# Nanobody swaps against 2-C-methyl-D-erythritol 2,4-cyclodiphosphate synthase

Target, bacterial 2-C-methyl-D-erythritol 2,4-cyclodiphosphate synthase: MNIRIGNGYDIHRLAQERKLILGGVEISHSLGLLGHSDADVLTHAIMDAMLGALSLGDIGHYFPPSDDKWAGADSLMLLDRVNNLIQEQGWKVGNIDSVVVAERPKLKPHIQKMREKLAAVLQIEPNQVGVKATTNEKLGPVGEEKGICAYAVVLLVVSG

Starting nanobody, numbered sequentially along its chain: QVQLVESGGGSVQAGGSLRLSCAASGSTLDRYQMAWFRQAPGKGREGVAVIIANGYYADAVKGRFTISQDNAKNTLYLQMNSLKPEDTAMYYCAAKDIKKRWSDFLDPADYDYWGQGTQVTVSS

Here is the predicted structure of the unmutated complex.
Amino acid sequence: MNIRIGNGYDIHRLAQERKLILGGVEISHSLGLLGHSDADVLTHAIMDAMLGALSLGDIGHYFPPSDDKWAGADSLMLLDRVNNLIQEQGWKVGNIDSVVVAERPKLKPHIQKMREKLAAVLQIEPNQVGVKATTNEKLGPVGEEKGICAYAVVLLVVSG
Amino acid sequence: QVQLVESGGGSVQAGGSLRLSCAASGSTLDRYQMAWFRQAPGKGREGVAVIIANGYYADAVKGRFTISQDNAKNTLYLQMNSLKPEDTAMYYCAAKDIKKRWSDFLDPADYDYWGQGTQVTVSS
Repeated sequence: MNIRIGNGYDIHRLAQERKLILGGVEISHSLGLLGHSDADVLTHAIMDAMLGALSLGDIGHYFPPSDDKWAGADSLMLLDRVNNLIQEQGWKVGNIDSVVVAERPKLKPHIQKMREKLAAVLQIEPNQVGVKATTNEKLGPVGEEKGICAYAVVLLVVSG
Repeated sequence: QVQLVESGGGSVQAGGSLRLSCAASGSTLDRYQMAWFRQAPGKGREGVAVIIANGYYADAVKGRFTISQDNAKNTLYLQMNSLKPEDTAMYYCAAKDIKKRWSDFLDPADYDYWGQGTQVTVSS
């Protein structure tokens, strides 16, 4: 089979005195995301989808939260390393679709830059990286603005 | 703290090749995003290449220069082929802690650690 599919999900708590990073883009907001790296929930979901497509586990296997080496790390650097890993396995990203679920801030003005940064790291074109944003309709922890989550689906293709 | 020492510079005729090396000590390269910058006389430092996406390059050097990294030797390389007089510059190895935010892959303001440079001179 010359294609594989993976999916990923991640959620992070919103907290004071944290920067909000999504898809490698810093977004101005009163709160940011709490986590071991820069807590870029969208990039993390994409990495989990890539690893999942090859049954290689999740980002916690490769970048354990208990390892101080990764504390505060830029998630685009982690994404580059995951992309190198799948390329070493003989695969490359075909395309991505994703959803970021957040009540605030409005994400639409930032989506194109997220697509561009993610595509540059993955060595694909921005039109191969879908990023969509929606609210959770004020339901649950995300709807109550306690966190932001992301879903990603990745298609991998065999390297030619 | 990482210390960076460049070598391999020199004078070469246009069309020639050089290979620059950047030896790191005091830390390992896998803790950093590594890049090459250059500075021509009277100009600011400009990005040349960075180790991301198997090599991300400034337009002026695409297809002619190749960045690579050997973690076992703790050394960064820049292979420069088809050199032109406009490539004449002081070439610097630079490192950014992987914990620092990016604003641009080739923005010198994002890099914290620098070597002293190695001169490359390309004559007509």

All structures and effects on binding here were computed from predicted interfaces, and none was measured.

## Candidate 1: I52D

The I52D swap in CDR2 ranked worse than the starting nanobody, which remained the current lead. A charged side chain replaced a hydrophobic one, but neither design docked convincingly, so contacts could not explain the drop.

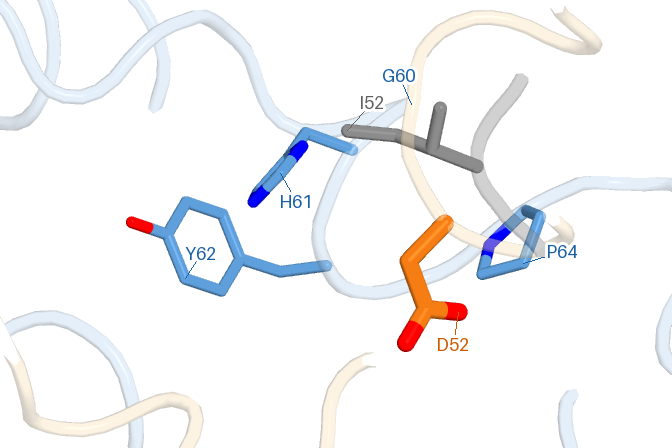
I52D near target Gly60, His61, Tyr62 and Pro64, with the old binder overlaid on the new pose, the old side chain gray, the new one orange and target residues blue. Dashes in these pictures mark polar contacts in a single prediction; the text counts only contacts that most of the models share.

## Candidate 2: W102I

In CDR3, W102I was predicted to be tolerated, ranking about level with the current lead, and was not kept. Trading the large aromatic ring for a smaller hydrophobic group left the pose uncertain.

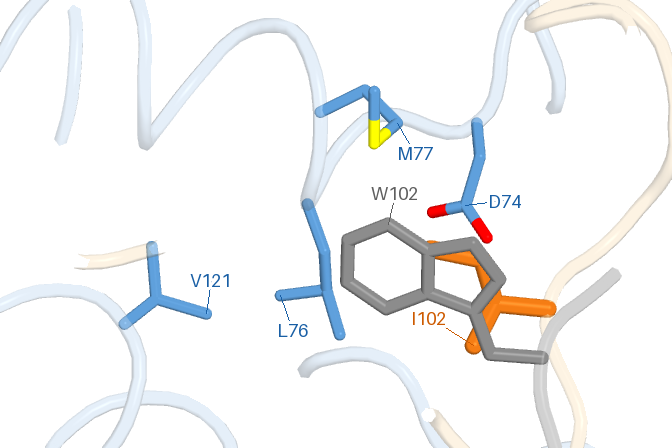
W102I with target Asp74, Leu76, Met77 and Val121.

## Candidate 3: D30Q

The modelled interaction got weaker with D30Q in CDR1, and Asp30 stayed. The swap removed a negative charge, but neither design had a reliable placement from which to read a cause.

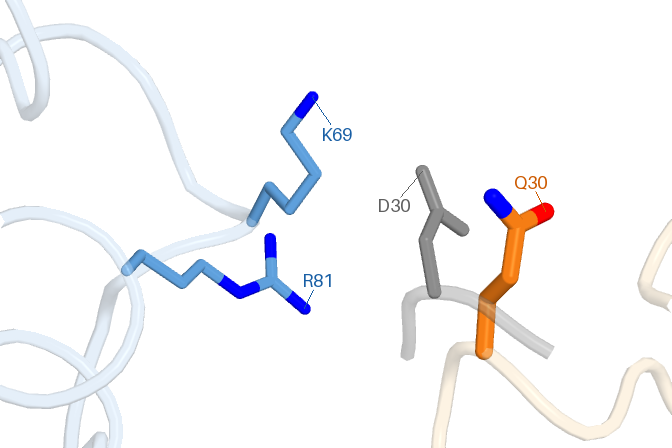
D30Q with target Lys69 and Arg81.

## Candidate 4: R101K

R101K in CDR3 ranked worse and was dropped. Lysine preserved the positive charge while offering fewer hydrogen-bond donors. With both poses unresolved, the reason for the decline was unclear.

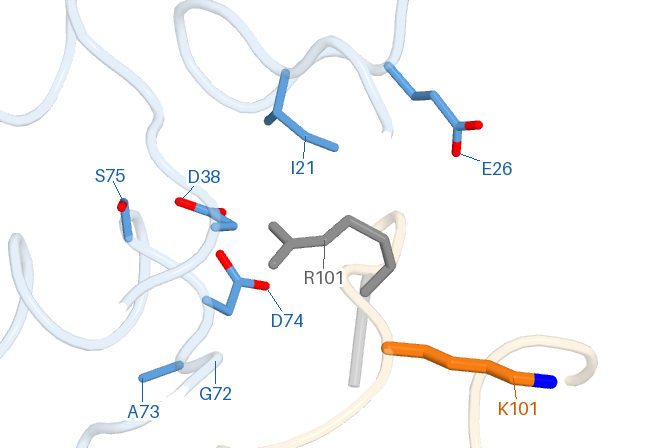
R101K with target Ile21, Glu26, Asp38 and Asp74.

## Candidate 5: W102Q

W102Q in CDR3 was predicted to be advantageous and became the current lead. The nanobody now had a credible pose, though Gln102 only grazed target Asp74 and Lys117. Such light contact did not explain the gain. Since isoleucine had not helped, polarity may have mattered more than simply shedding bulk.

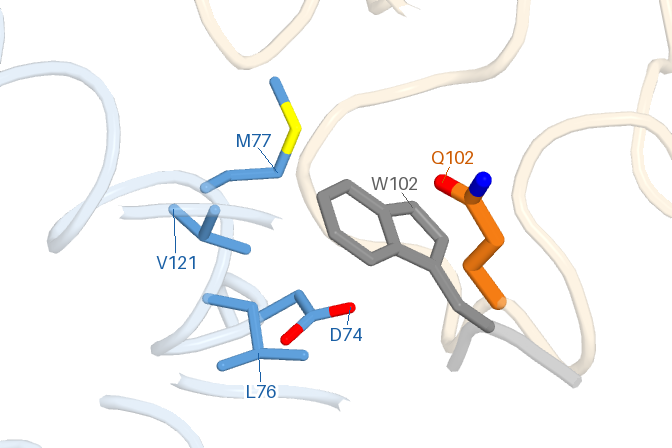
W102Q with target Asp74, Leu76, Met77 and Val121.

## Candidate 6: I52V

Shortening a CDR2 side chain with I52V weakened the modelled interaction, so Ile52 was retained. It had rested against Asp80 in a target helix, whereas the valine design could not be placed reliably. The extra carbon may have been needed to fill that space.

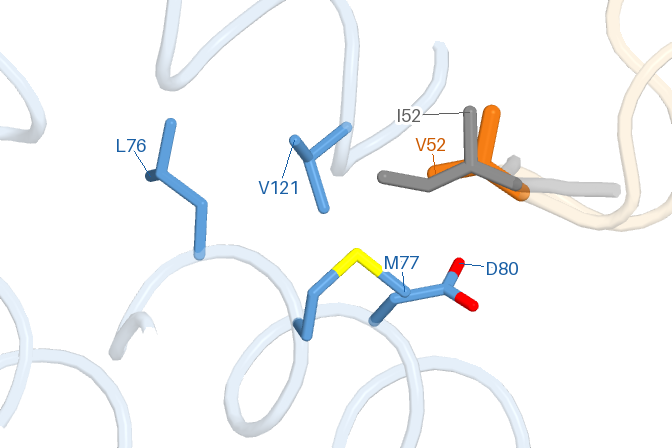
I52V with target Leu76, Met77, Asp80 and Val121.

## Candidate 7: A53S

A53S, also in CDR2, was predicted to be damaging and was discarded. Ala53 had hydrogen-bonded through its backbone to target Asp80 and nestled against Val121 and Gln123. With serine the pose became uncertain, perhaps because a hydroxyl suited this close fit less well than a bare methyl group.

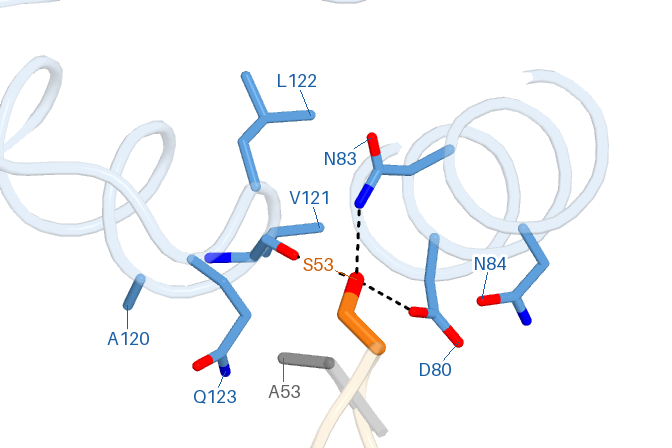
A53S with target Asp80, Val121 and Gln123.

## Candidate 8: R101Y

With R101Y in CDR3 the modelled interaction got stronger, and this candidate became the current lead. Arg101 had touched target Ile21 and formed salt bridges with Asp38 and Asp74. Tyr101 gave up those bridges, lay against loop residues Ile21, Val25 and Glu26, and hydrogen-bonded to the Glu26 backbone.

Elsewhere, binder Ile52, Tyr56 and Phe105 gained contact with target Val121, Ala120 and Leu76, respectively. A ring able to cover nonpolar surface apparently seated the nanobody better than a flexible, positive side chain.

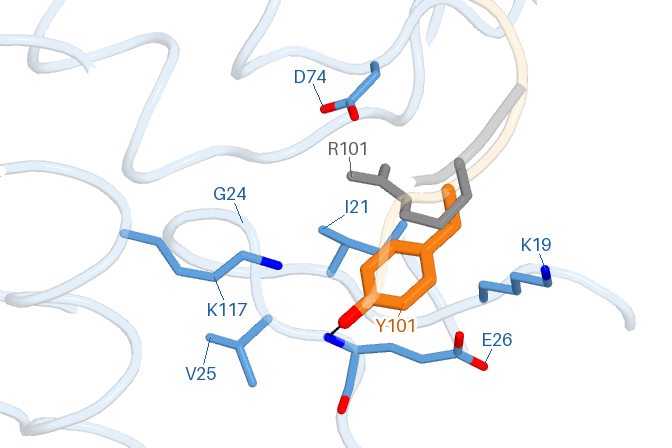
R101Y with target Ile21, Val25, Glu26 and Asp74.

## Candidate 9: Y56E

Y56E in CDR2 ranked far worse, leaving the current lead in place. Tyr56 had leaned on Ala120 in a target helix, and with glutamate no dependable pose remained. A carboxylate was probably a poor substitute for a ring against that nonpolar spot.

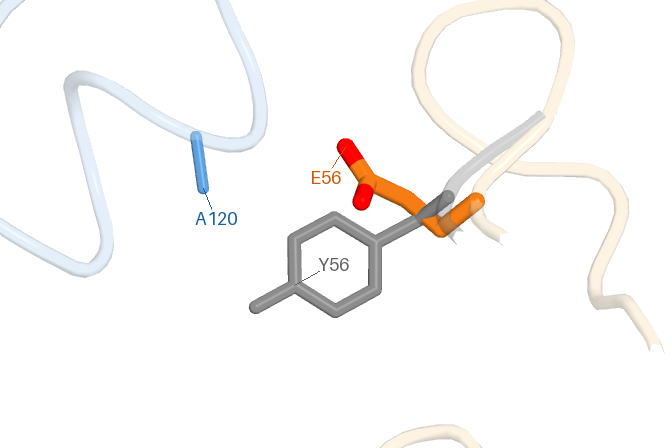
Y56E with target Ala120.

## Candidate 10: Y56T

The modelled interaction got much weaker with Y56T, which was set aside. Thr56 made no consistent contact with the target, and binder Ile52 also lost its hold on target Val121. Because threonine was neutral, charge alone could not account for both results at this position. The ring's reach and breadth seemed to matter.

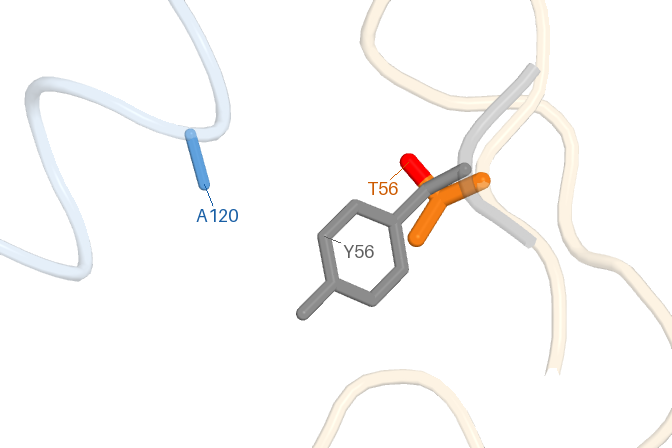
Y56T with target Ala120.

## Candidate 11: S103Y

The CDR3 swap S103Y ranked worse and was not carried forward. Ser103 had only brushed target Lys113 and Lys117. Tyr103 hydrogen-bonded through its backbone to Lys117, and binder Tyr101 gained a bond to the same lysine. These additions did not explain the decline, and showed that extra hydrogen bonds need not improve a prediction.

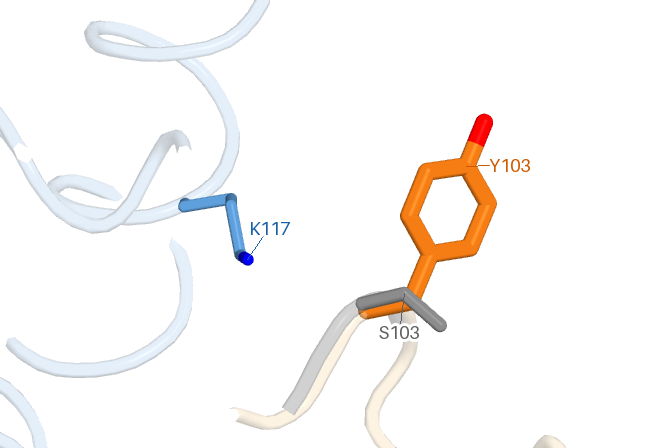
S103Y with target Lys117.

## Candidate 12: I52R

I52R in CDR2 was predicted to be severely damaging, and isoleucine stayed. Ile52 had fitted against target Asp80 and Val121. Although arginine might in principle have paired with Asp80, the model no longer settled on a pose. Together with the aspartate and valine results, this suggested a need for a hydrophobic side chain of closely matched size.

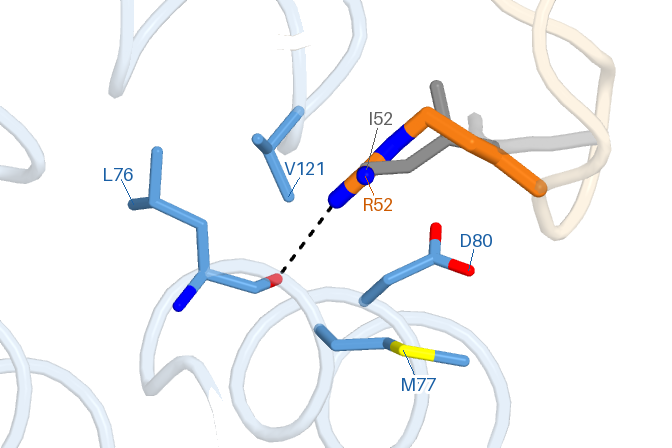
I52R with target Leu76, Met77, Asp80 and Val121.

## Candidate 13: F105Y

Adding a hydroxyl in CDR3 through F105Y made the modelled interaction far weaker, so the current lead stood. Phe105 had pressed against the target's helical Leu76 and Val121. Tyr105 lost that packing and instead hydrogen-bonded to the Lys117 backbone. Accommodating the polar tip probably drew the ring off its hydrophobic patch.

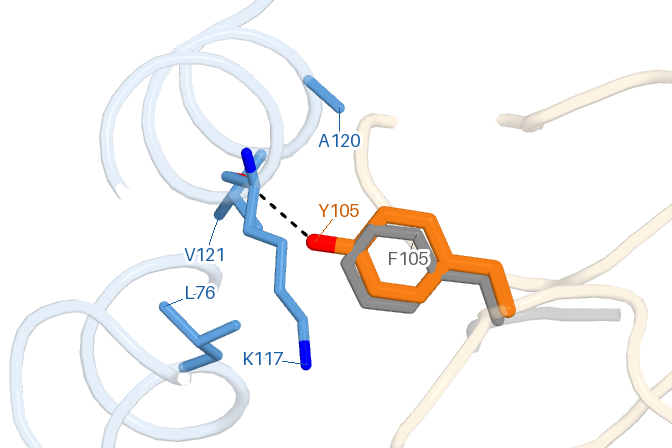
F105Y with target Leu76, Lys117, Ala120 and Val121.

## Candidate 14: K96R

K96R in CDR3 ranked far better and took over as the current lead. Lys96 had scarcely reached Asp74 in a target loop, while Arg96 formed a salt bridge with it. Binder Lys99 also gained a hydrogen bond to the backbone of target Ala71. Arginine's longer reach and broad charged head likely secured CDR3 along this loop.

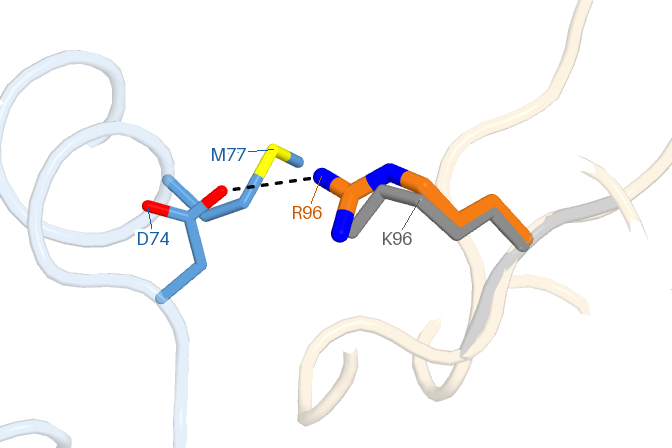
K96R with target Asp74 and Met77.

## Candidate 15: K99H

The modelled interaction was essentially unchanged by K99H in CDR3, and lysine was kept. Lys99 had hydrogen-bonded to the backbone of target Asp68 and Ala71 and lain against Ala71 and Gly72. His99 bonded to the backbone of Lys69 and Ala71 and lay against Gly72 and Ala73. The two sets of contacts appeared roughly interchangeable.

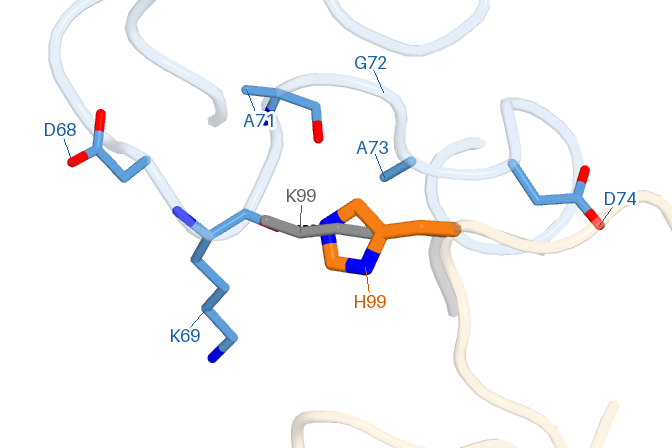
K99H with target Asp68, Lys69, Ala71, Gly72 and Ala73.

## The best design and what the target favored

Candidate 14, carrying W102Q, R101Y and K96R, was best overall. It ranked far better than the start and had a confidently predicted interface.

Final nanobody: QVQLVESGGGSVQAGGSLRLSCAASGSTLDRYQMAWFRQAPGKGREGVAVIIANGYYADAVKGRFTISQDNAKNTLYLQMNSLKPEDTAMYYCAARDIKKYQSDFLDPADYDYWGQGTQVTVSS

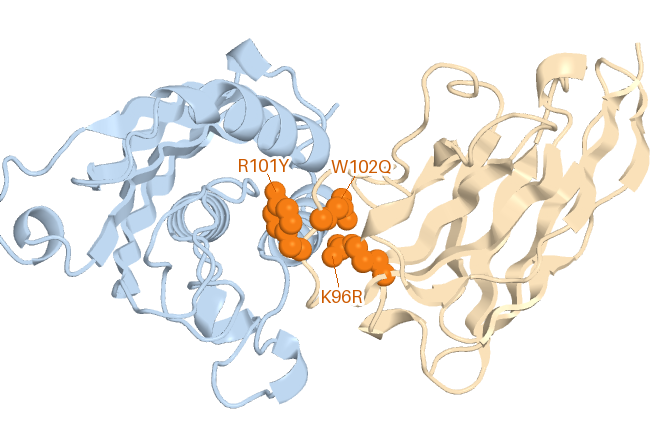
The final complex, with the target pale blue, the binder pale orange and side chains differing from the start as orange spheres.

The predictions favored a closely fitted, largely nonpolar core against the target's helices. Binder Ile52 met Asp80 and Val121, with little Ala53 alongside. The ring of Tyr56 covered Ala120, and Phe105 covered Leu76, Ala120 and Val121.

Along the target's loops, they favored an aromatic side chain at binder position 101 against Ile21, Val25 and Glu26, and arginine at 96 to pair with Asp74. Lysine or histidine served at 99. Glutamine was preferred at 102, whose backbone ultimately bonded to target Lys117.

Binder Asp30 formed a salt bridge with target Lys69, though its only swap predated a reliable pose. Three other binder contacts went untested: Gln33 against Met77, Asn54 bonding to Gln87, and Ile98 against Trp70 and Met77 with a backbone bond to Asp74.

The predictions argued against charge or a shorter side chain at binder position 52, an added hydroxyl at 53 or 105, losing the ring at 56, and a bulky tyrosine at 103.